The target is the HNH endonuclease from Nitrosomonas, possibly a single domain of it.

Target sequence: MSRNKTKRGWPDTACCEDCGEYFWPVLRRFSKDVFRCHNCDDAQHKRGHCGACRGNNIPIEGHHVEMHRNNADWIVDVCLNCHAELTERQLTWSTQQSSSRELGLKDMQEIGERRRKWRERNKLTYRA

Starting minibinder sequence: SDEDFEFLMEAADYNLRRMGLNPDSPEVRRFAAATFERYRAQGKSAVEAFVLMFAEAEKLARSQ

Predicted structure:
């Protein structure tokens, strides 16, 4: 249930009303108190397997695990929700981030595990 | 441990193939698993062990 008290405001909770998925950042507009995550609000991306959260048949795009400037070649398909979270974490990397591969893979594992645990706690089911 | 290895192998799948290393090959998987476990035995985290294993795989691929 949405906790939004007005059409102008976002609720305190950041979960998708269409699929129940936790999402952050909350960037999508909607006509009423319905909040949709990036995956549910998408009409353009091909669907596939997310290398972070391991969801199937969801919108994916290429994520640069180490950021493009550090390694343009290590790309993993991830869902739009995971990609948004992963890139937000990369904004906090230092300019002298020498272990970008290790940190990038760790972030994928942590974000993926958190999203899988969220699904388990909320009994969400993703079909292939 | 096995869950961590499998997750990381999946994340590296494309890059292993780009180097000519088939991640479905029993030989490649034995090398990767043994090397990963060797670094884990040294006290490395799963991600650290994997990164070090991947670096060894890169060296091996370049030498061929």
């Amino acid at each position: 249930m949405s906790r939004n008290k007005t059409k102008r405001g976002w609720p305190d909770t950041a979960c998708c009303e269409d699929c129940g998925e936790y999402f952050w950042p909350v960037l999508r507009r909607f006509s009423k108190d319905v909040f949709r995550c990036h995956n549910c609000d998408d009409a353009q991306h091909k669907r596939g397997h997310c290398g972070a959260c391991r969801g199937n048949n969801i919108p994916i795009e290429g994520h640069h695990v180490e950021m493009h400037r550090n390694n343009a070649d290590w790309i993993v398909d991830v869902c739009l929700n995971c990609h948004a979270e992963l890139t937000e974490r990369q904004l906090t990397w230092s300019t002298q981030q020498s272990s970008s591969r290790e940190l990038g893979l760790k972030d994928m594992q942590e974000i993926g595990e958190r999203r899988r645990k969220w699904r388990e706690r909320n009994k969400l089911t993703y079909r292939a | 441990s096995d869950e961590d290895f499998e997750f990381l192998m999946e994340a590296a799948d494309y890059n292993l193939r780009r180097m000519g290393l088939n991640p479905d090959s029993p030989e490649v998987r034995r090398f990767a698993a043994a090397t990963f476990e060797r670094y884990r035995a040294q006290g490395k985290s799963a991600v650290e062990a994997f990164v070090l294993m991947f670096a060894e795989a890169e060296k091996l691929a370049r030498s061929q």

Every structure here is a computed model, and whether a substitution strengthens, weakens or preserves binding was likewise judged by computation, not by measurement.

### Trial 1: Phe7Trp + Phe54Trp

Two binder phenylalanines are replaced together. Phe7, on helix 1, packs against target residues Ala52, Met108 and Gln109; Phe54, on helix 3, packs against Trp74 and Arg101. Swapped into the parent, the pair is predicted to impair binding to the target. Trp54 keeps both contacts, but Trp7 trades Ala52 for Arg54. Nearby, Asp4 loses its hydrogen bond to Gln109, Glu10 its salt bridge with Arg54, and Ala12 its packing on Trp74, while Tyr14 gains packing on Asp73. The larger indoles probably unsettle their neighbors, though the pair doesn't show which one matters more. The starting design remains the parent.

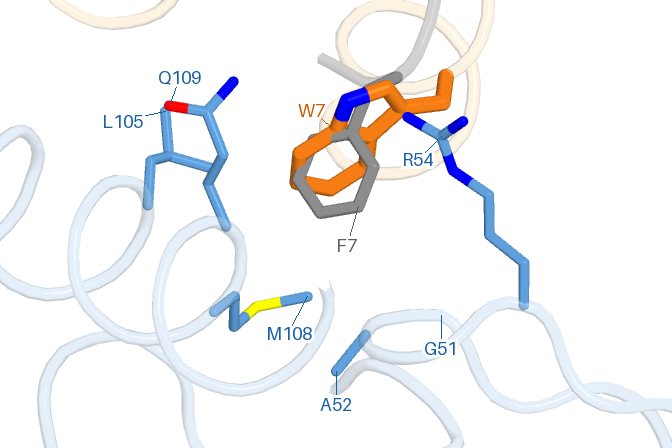
Phe7Trp near target residues Ala52, Arg54, Met108 and Gln109, with the old side chain in gray, the new one in orange and the target's residues in blue. The close-ups each come from a single predicted structure, whose polar contacts are dashed; a bond that most other predictions lack is treated as absent in the text.

### Trial 2: Ala11Lys + Asn15Arg

Both sites are on helix 1 and face the target's Trp74: Ala11 through a backbone hydrogen bond, Asn15 by side-chain packing. Following Ala11Lys + Asn15Arg, the binder is predicted to bind the target far more weakly. The model finds no reliable placement for the mutant, so its new contacts are unknown. Two long, charged side chains are probably a poor match for an aromatic neighbor, but the blame can't be divided. The parent is unchanged.

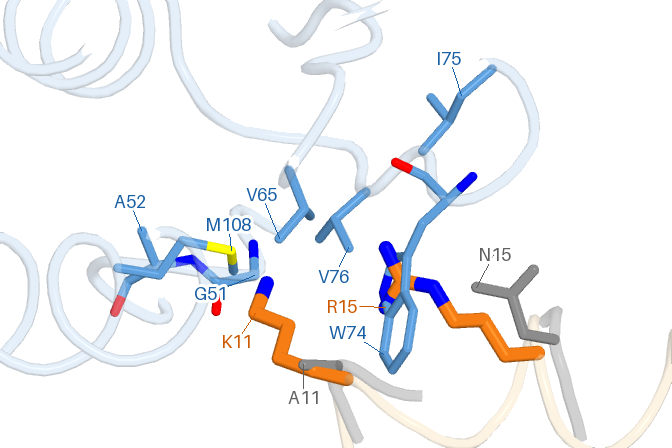
Ala11Lys and Asn15Arg laid onto the earlier design's pose, near target residues Trp74, Val76 and Met108.

### Trial 3: Ala11Pro

Here Ala11, with its backbone hydrogen bond to Trp74, is replaced alone. The prediction gives reason to expect that Ala11Pro makes binding to the target much weaker. Again no trustworthy bound arrangement emerges. Proline tends to disturb the interior of a helix, which is a likely reason for the loss. The parent stays as it was.

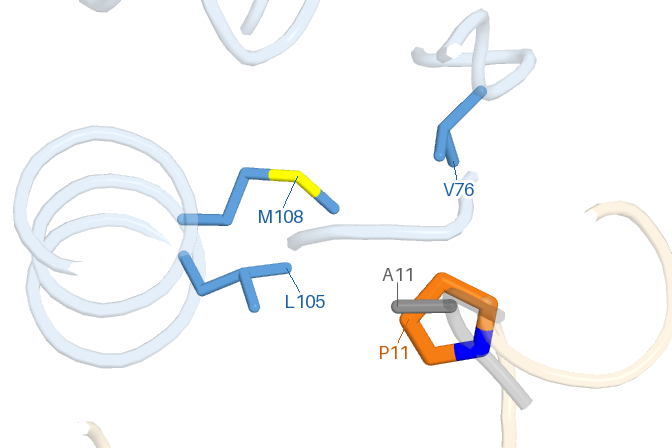
Ala11Pro laid onto the earlier design's pose, near target residues Val76, Leu105 and Met108.

### Trial 4: Tyr14Arg

Tyr14, on helix 1, makes only marginal contact with the target's Asp73. Relative to the parent, Tyr14Arg is predicted to strengthen the association with the target. Arg14 forms a salt bridge with Asp77, so a positive charge facing this acidic patch is the probable source of the gain. With no other substitution present, the credit belongs to this one. The mutant becomes the new parent, carrying Arg14 forward.

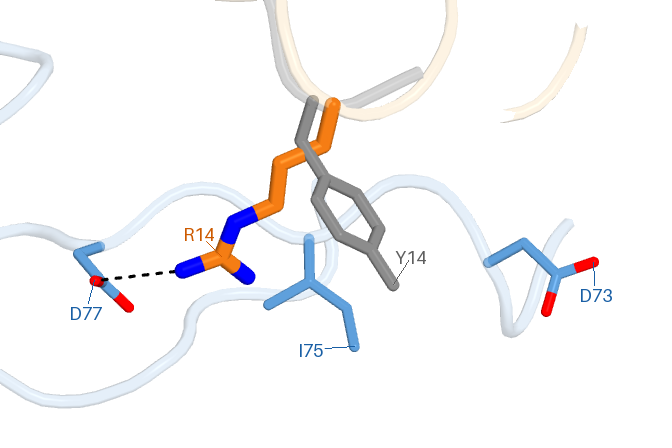
Tyr14Arg near target residues Asp73, Ile75 and Asp77.

### Trial 5: Phe50Leu + Glu58Asp

Both residues are on helix 3. Phe50 lies at the edge of the interface with slight contact to Leu105, while Glu58 forms a salt bridge with Arg101. Judged against the parent, the double mutant's predicted hold on the target is far looser. Its binding pose is too uncertain to read contacts from. Aspartate keeps the negative charge but is shorter than glutamate, so it may not reach Arg101 as well; the part played by Phe50Leu can't be separated. Neither substitution is kept.

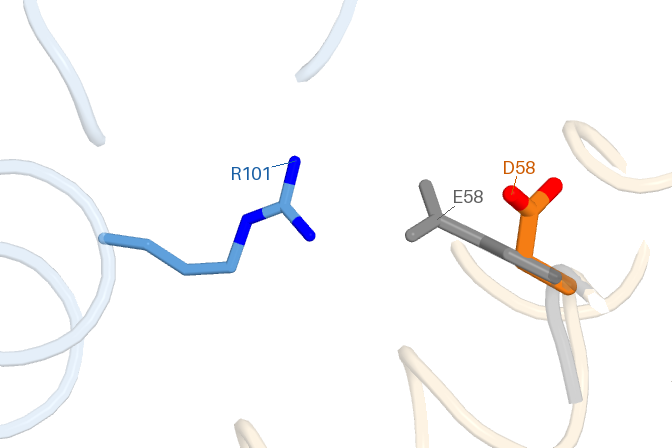
Glu58Asp laid onto the earlier design's pose, near target residue Arg101.

### Trial 6: Phe7Thr + Arg18Gln

In the current parent, Phe7 packs on Ala52, Arg54, Met108 and Gln109, and Arg18, further along helix 1, packs on Asp73. According to the prediction, Phe7Thr + Arg18Gln makes the binder much worse at holding the target. The modelled pose is unreliable. Threonine gives up most of phenylalanine's nonpolar surface and glutamine gives up the positive charge beside Asp73; either loss could contribute. The parent keeps Phe7 and Arg18.

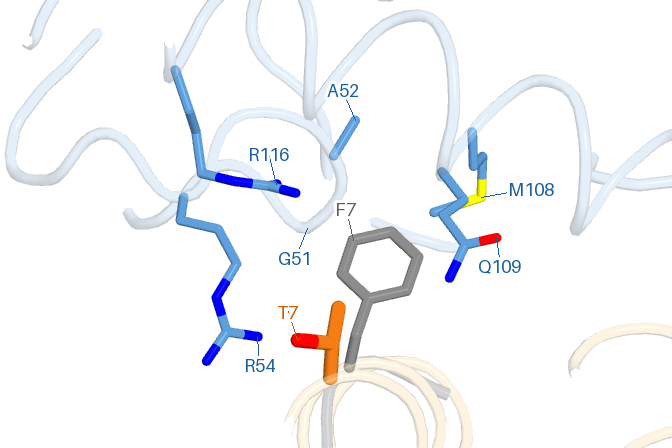
Phe7Thr laid onto the earlier design's pose, near target residues Ala52, Arg54, Met108 and Gln109.

### Trial 7: Leu8Phe + Phe54Tyr

Leu8, on helix 1, packs on Leu105, and Phe54 packs on Trp74 and Arg101. Swapped into the parent, this pair is predicted to boost binding to the target. Phe8 still covers Leu105 and now reaches Gln109 as well, while Tyr54 retains both of Phe54's contacts. The broader nonpolar surface at position 8 is a plausible contributor, but the two effects were not separated. Phe8 and Tyr54 both enter the new parent.

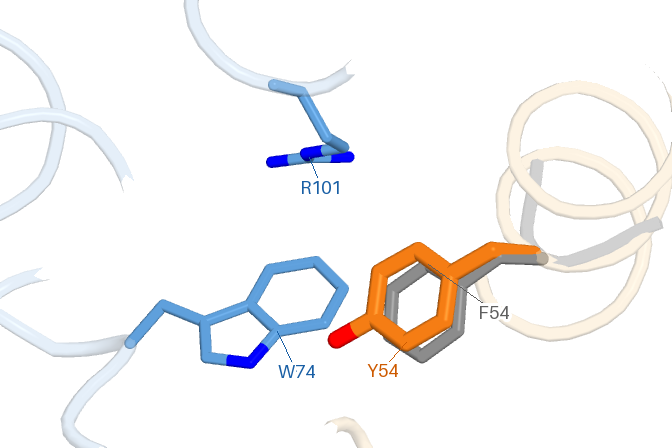
Phe54Tyr near target residues Trp74 and Arg101.

### Trial 8: Glu48Gln

Glu48, on helix 3, sits close to the target's Glu102, a pairing of like charges. Following Glu48Gln, the binder is predicted to bind the target far more weakly. No dependable pose is available for the mutant. On charge alone, neutralizing this residue should have eased a repulsion, so the listed contacts don't explain the result. Glu48 stays in the parent.

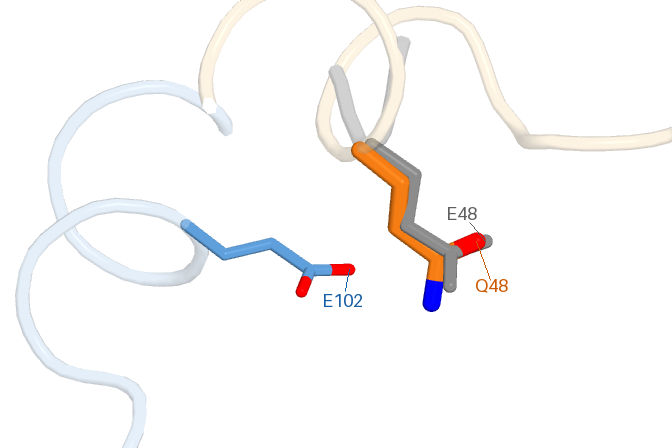
Glu48Gln laid onto the earlier design's pose, near target residue Glu102.

### Trial 9: Phe8Ala + Asn15His

Phe8 packs on Leu105 and Gln109, and Asn15 packs on Trp74. There is reason to expect, from the prediction, that Phe8Ala + Asn15His makes binding to the target much weaker. The mutant has no well-defined bound state in the model. Alanine removes nearly all of the nonpolar side chain that covered Leu105, a likely cost, though histidine's share remains unknown. The parent is unchanged.

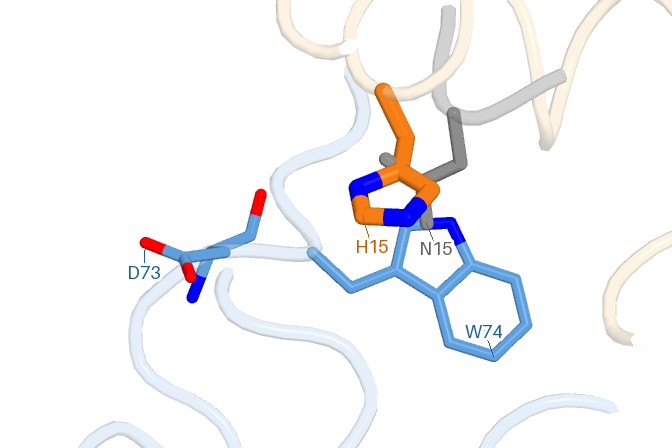
Asn15His near target residues Asp73 and Trp74.

### Trial 10: Asp4Ser + Phe7Thr

Near the start of helix 1, Asp4 hydrogen-bonds to Gln109 and Phe7 packs on Ala52, Met108 and Gln109. Relative to the parent, the double mutant is predicted to have a greatly weakened association with the target. Its contacts can't be assigned with confidence. Threonine is again a small, partly polar stand-in for a large aromatic ring, which probably hurts, but Asp4Ser may add to the damage. Both original residues remain.

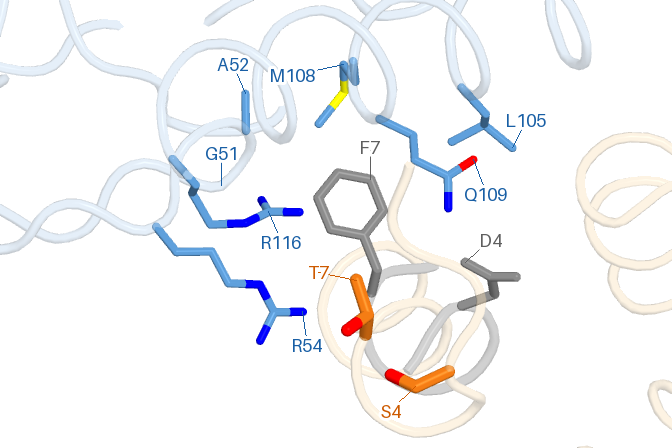
Asp4Ser and Phe7Thr laid onto the earlier design's pose, near target residues Ala52, Met108 and Gln109.

### Trial 11: Asn15Pro + Arg18Lys

Asn15 packs on Trp74, and Arg18 hydrogen-bonds to the backbone of Asp73. Judged against the parent, the Asn15Pro + Arg18Lys mutant's predicted hold on the target is firmer. Pro15 still packs on Trp74, and Lys18 both packs on Asp73 and forms a salt bridge with it. Nonpolar proline suits an aromatic neighbor and lysine suits an acidic one, although the pair leaves their shares unresolved. Pro15 and Lys18 are carried into the new parent.

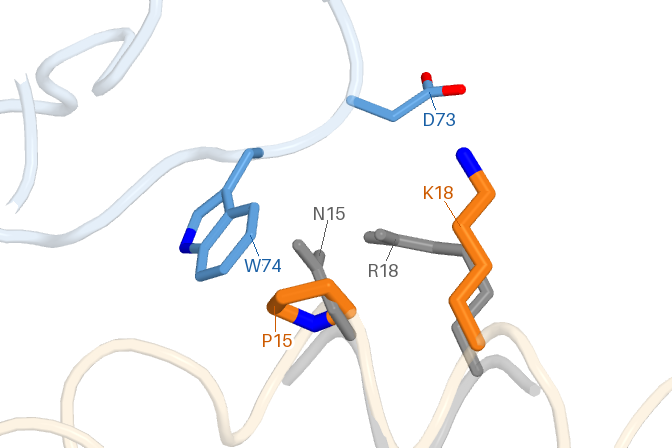
Asn15Pro and Arg18Lys near target residues Asp73 and Trp74.

### Trial 12: Glu10Gln + Ala11Met

Glu10 hydrogen-bonds to the target's His49, and the backbone of Ala11 hydrogen-bonds to Trp74. According to the prediction, Glu10Gln + Ala11Met makes the binder much worse at holding the target. Yet contacts are gained: Met11 packs on Gly51, Val76, Leu105 and Met108 and keeps the backbone hydrogen bond, while Gln10 hydrogen-bonds to Arg54 instead of His49. Perhaps the bulk of methionine is poorly accommodated, but the contacts alone don't settle it. The parent keeps Glu10 and Ala11.

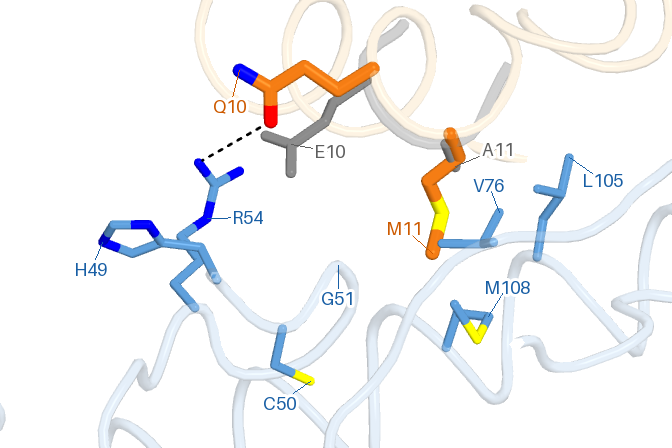
Glu10Gln and Ala11Met near target residues His49, Gly51, Arg54, Val76, Leu105 and Met108.

### Trial 13: Asp4Gln + Phe8Ile

Asp4 hydrogen-bonds to Gln109, and Phe8 packs on Leu105 and Gln109. Swapped into the parent, the two substitutions are predicted to impair binding to the target severely. The model can't place this mutant reliably. Isoleucine is nonpolar but lacks the aromatic ring, and glutamine lacks aspartate's charge; which change matters more is unclear. Neither is retained.

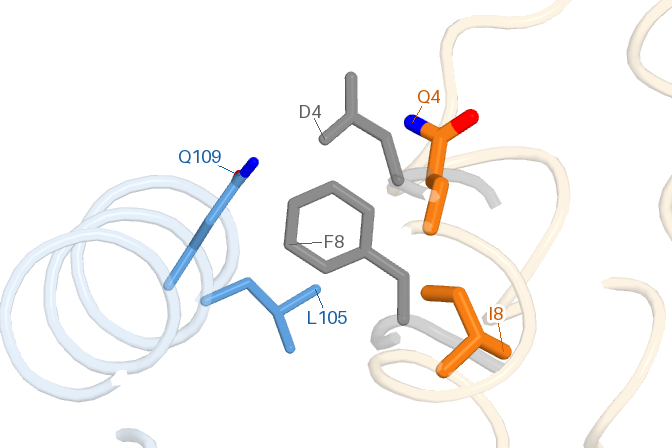
Asp4Gln and Phe8Ile near target residues Leu105 and Gln109.

### Trial 14: Tyr54Leu + Glu58Lys

On helix 3, Tyr54 packs on Trp74 and Arg101, and Glu58 forms a salt bridge with Arg101. Following Tyr54Leu + Glu58Lys, the binder is predicted to bind the target far more weakly. Leu54 touches only Trp74, and Lys58 finds no stable partner. On helix 1, Ala12 loses Trp74 and Arg14 loses its salt bridge with Asp77. Placing a positive charge near Arg101 is likely unfavorable, though the leucine may also contribute. The parent stands.

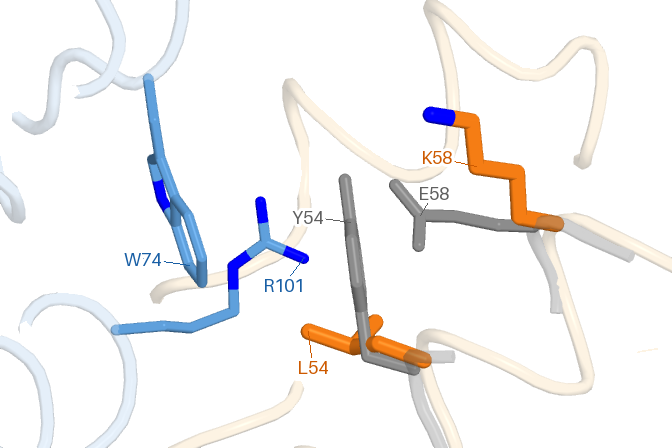
Tyr54Leu and Glu58Lys near target residues Trp74 and Arg101.

### Trial 15: Phe7Gln

Phe7, packed on Ala52, Met108 and Gln109, is now replaced alone. The prediction gives reason to expect that Phe7Gln makes binding to the target much weaker. The side chain of Gln7 hydrogen-bonds to the backbone of Ala52, but the packing disappears and the whole binder shifts on the target. One polar contact probably can't repay the lost nonpolar surface. Phe7 is kept.

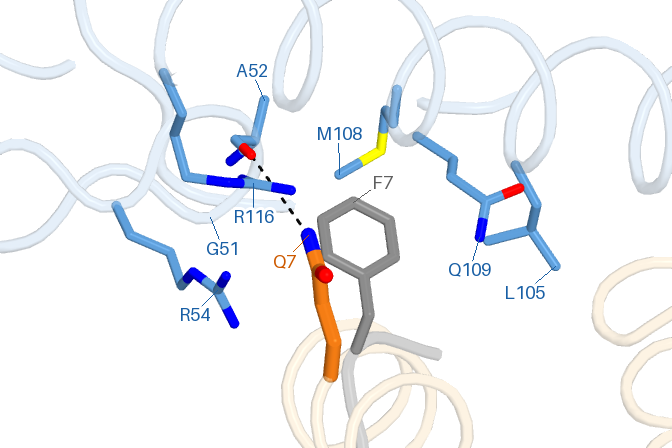
Phe7Gln near target residues Ala52, Met108 and Gln109.

### Trial 16: Phe7Met + Pro15Glu

Phe7 makes the same three packing contacts, and Pro15 packs on Trp74. Relative to the parent, the double mutant is predicted to have a much weakened association with the target. Met7 packs only on Gln109. Glu15 stays against Trp74, but Lys18 loses both its packing on Asp73 and its salt bridge with it. A new negative charge on the same helix may draw Lys18 away, although Phe7Met could account for part of the loss. Neither substitution is adopted.

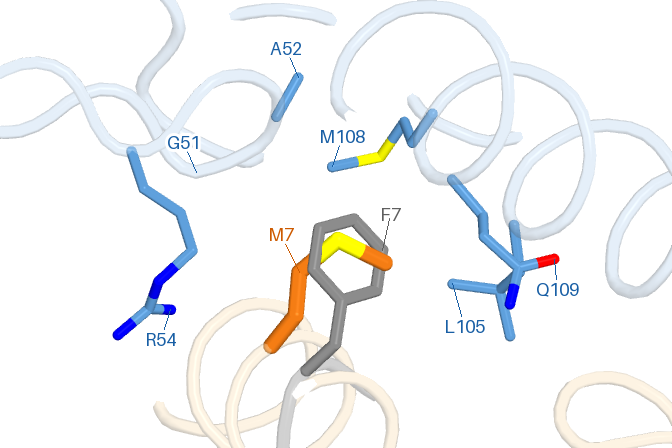
Phe7Met near target residues Ala52, Met108 and Gln109.

### Trial 17: Phe7Tyr

Phe7, with its packing on Ala52, Met108 and Gln109, is again the only residue changed. Judged against the parent, the Phe7Tyr mutant's predicted hold on the target is neither clearly firmer nor looser. The side chain of Tyr7 hydrogen-bonds to the backbone of Gly51, Ala52 and Met108 and packs on Ala52, Arg54 and Gln109. Tyrosine preserves the aromatic ring, which probably explains why it is tolerated. The parent retains Phe7.

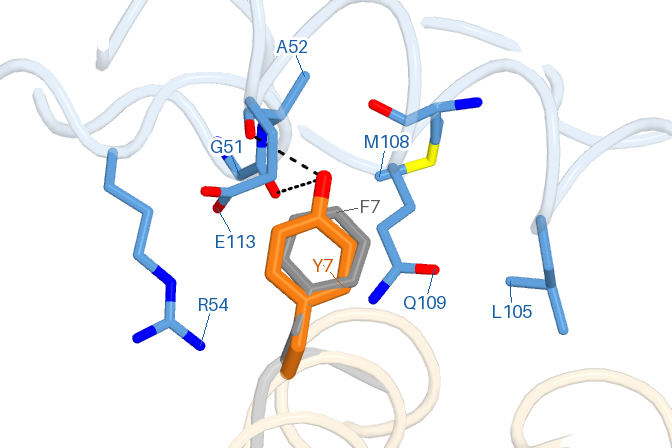
Phe7Tyr near target residues Gly51, Ala52, Arg54, Met108 and Gln109.

### Trial 18: Phe7Trp + Glu58Met

Phe7 packs on Ala52, Met108 and Gln109, while Glu58 forms its salt bridge with Arg101. According to the prediction, Phe7Trp + Glu58Met makes the binder much worse at holding the target. No pose is firm enough to interpret. Methionine can't replace glutamate's charge opposite Arg101, a probable cost, but the larger ring at position 7 may matter too. The parent is unchanged.

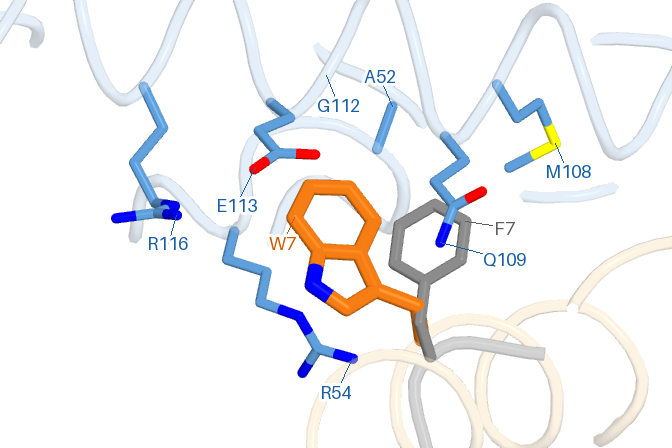
Phe7Trp near target residues Ala52, Arg54, Met108 and Gln109.

### Trial 19: Phe8Trp

Phe8, packed on Leu105 and Gln109, is replaced alone. Swapped into the parent, Phe8Trp is predicted to impair binding to the target severely. Trp8 keeps both packing contacts and its side chain hydrogen-bonds to the backbone of Leu105; Phe50 also gains packing on Leu105, while Val47 loses it. The extra bulk may displace Val47, but these contacts don't fully explain so large a drop. Phe8 remains.

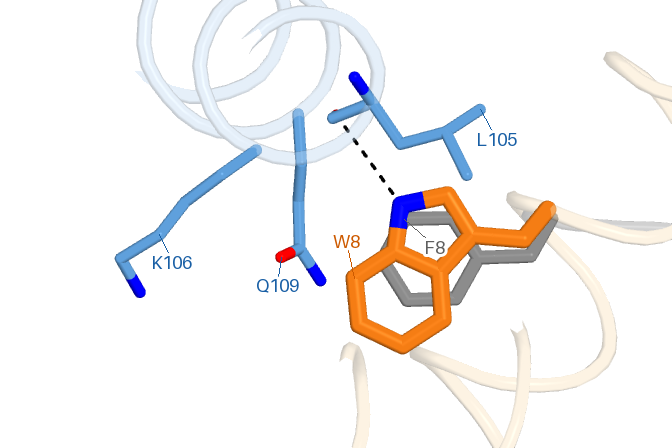
Phe8Trp near target residues Leu105, Lys106 and Gln109.

### The final design and what the target wants

The overall best is the parent from trial 11, carrying Tyr14Arg, Leu8Phe, Phe54Tyr, Asn15Pro and Arg18Lys. It is predicted to bind far more strongly than the starting design.

Final sequence: SDEDFEFFMEAADRPLRKMGLNPDSPEVRRFAAATFERYRAQGKSAVEAFVLMYAEAEKLARSQ

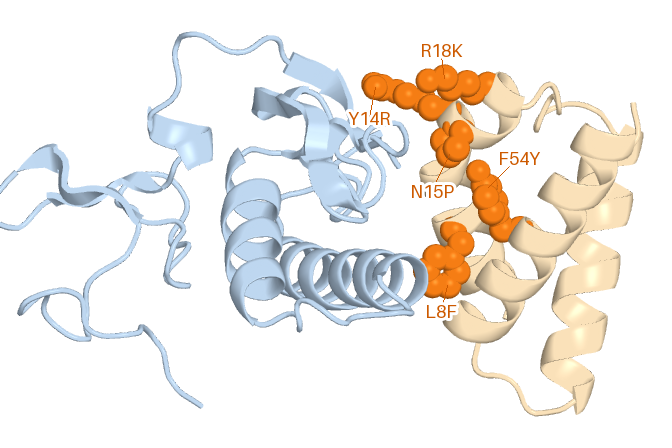
The whole final complex, with the target in pale blue, the binder in pale orange and the side chains that differ from the start as orange spheres.

The predictions favor a binder whose helix 1 carries most of the interface, supported by helix 3. Position 7 wants a phenylalanine or tyrosine against Ala52 and Gln109; glutamine fails there alone, and threonine, methionine and tryptophan fail in combinations. Position 8 favors phenylalanine over Leu105. Tryptophan is too much there, while alanine and isoleucine appear only in losing pairs.

Around Trp74, the predictions favor a small alanine at 11, proline at 15 and tyrosine at 54, although the last two arrived with partners. Proline is tolerated at 15 but not at 11. The acidic residues Asp73 and Asp77 call for positive charge: arginine at 14 is supported by itself, lysine at 18 only as part of a pair.

Glutamate at 58 suits Arg101, and every replacement tried there fails, always alongside another change. Asp4 and Glu10 are also best left alone, with the same reservation. Glu48 should stay too, even though its nearness to Glu102 offers no obvious reason. Above all, added contacts are no guarantee: bulkier side chains at 8 and 11 gain some and are still predicted to bind worse.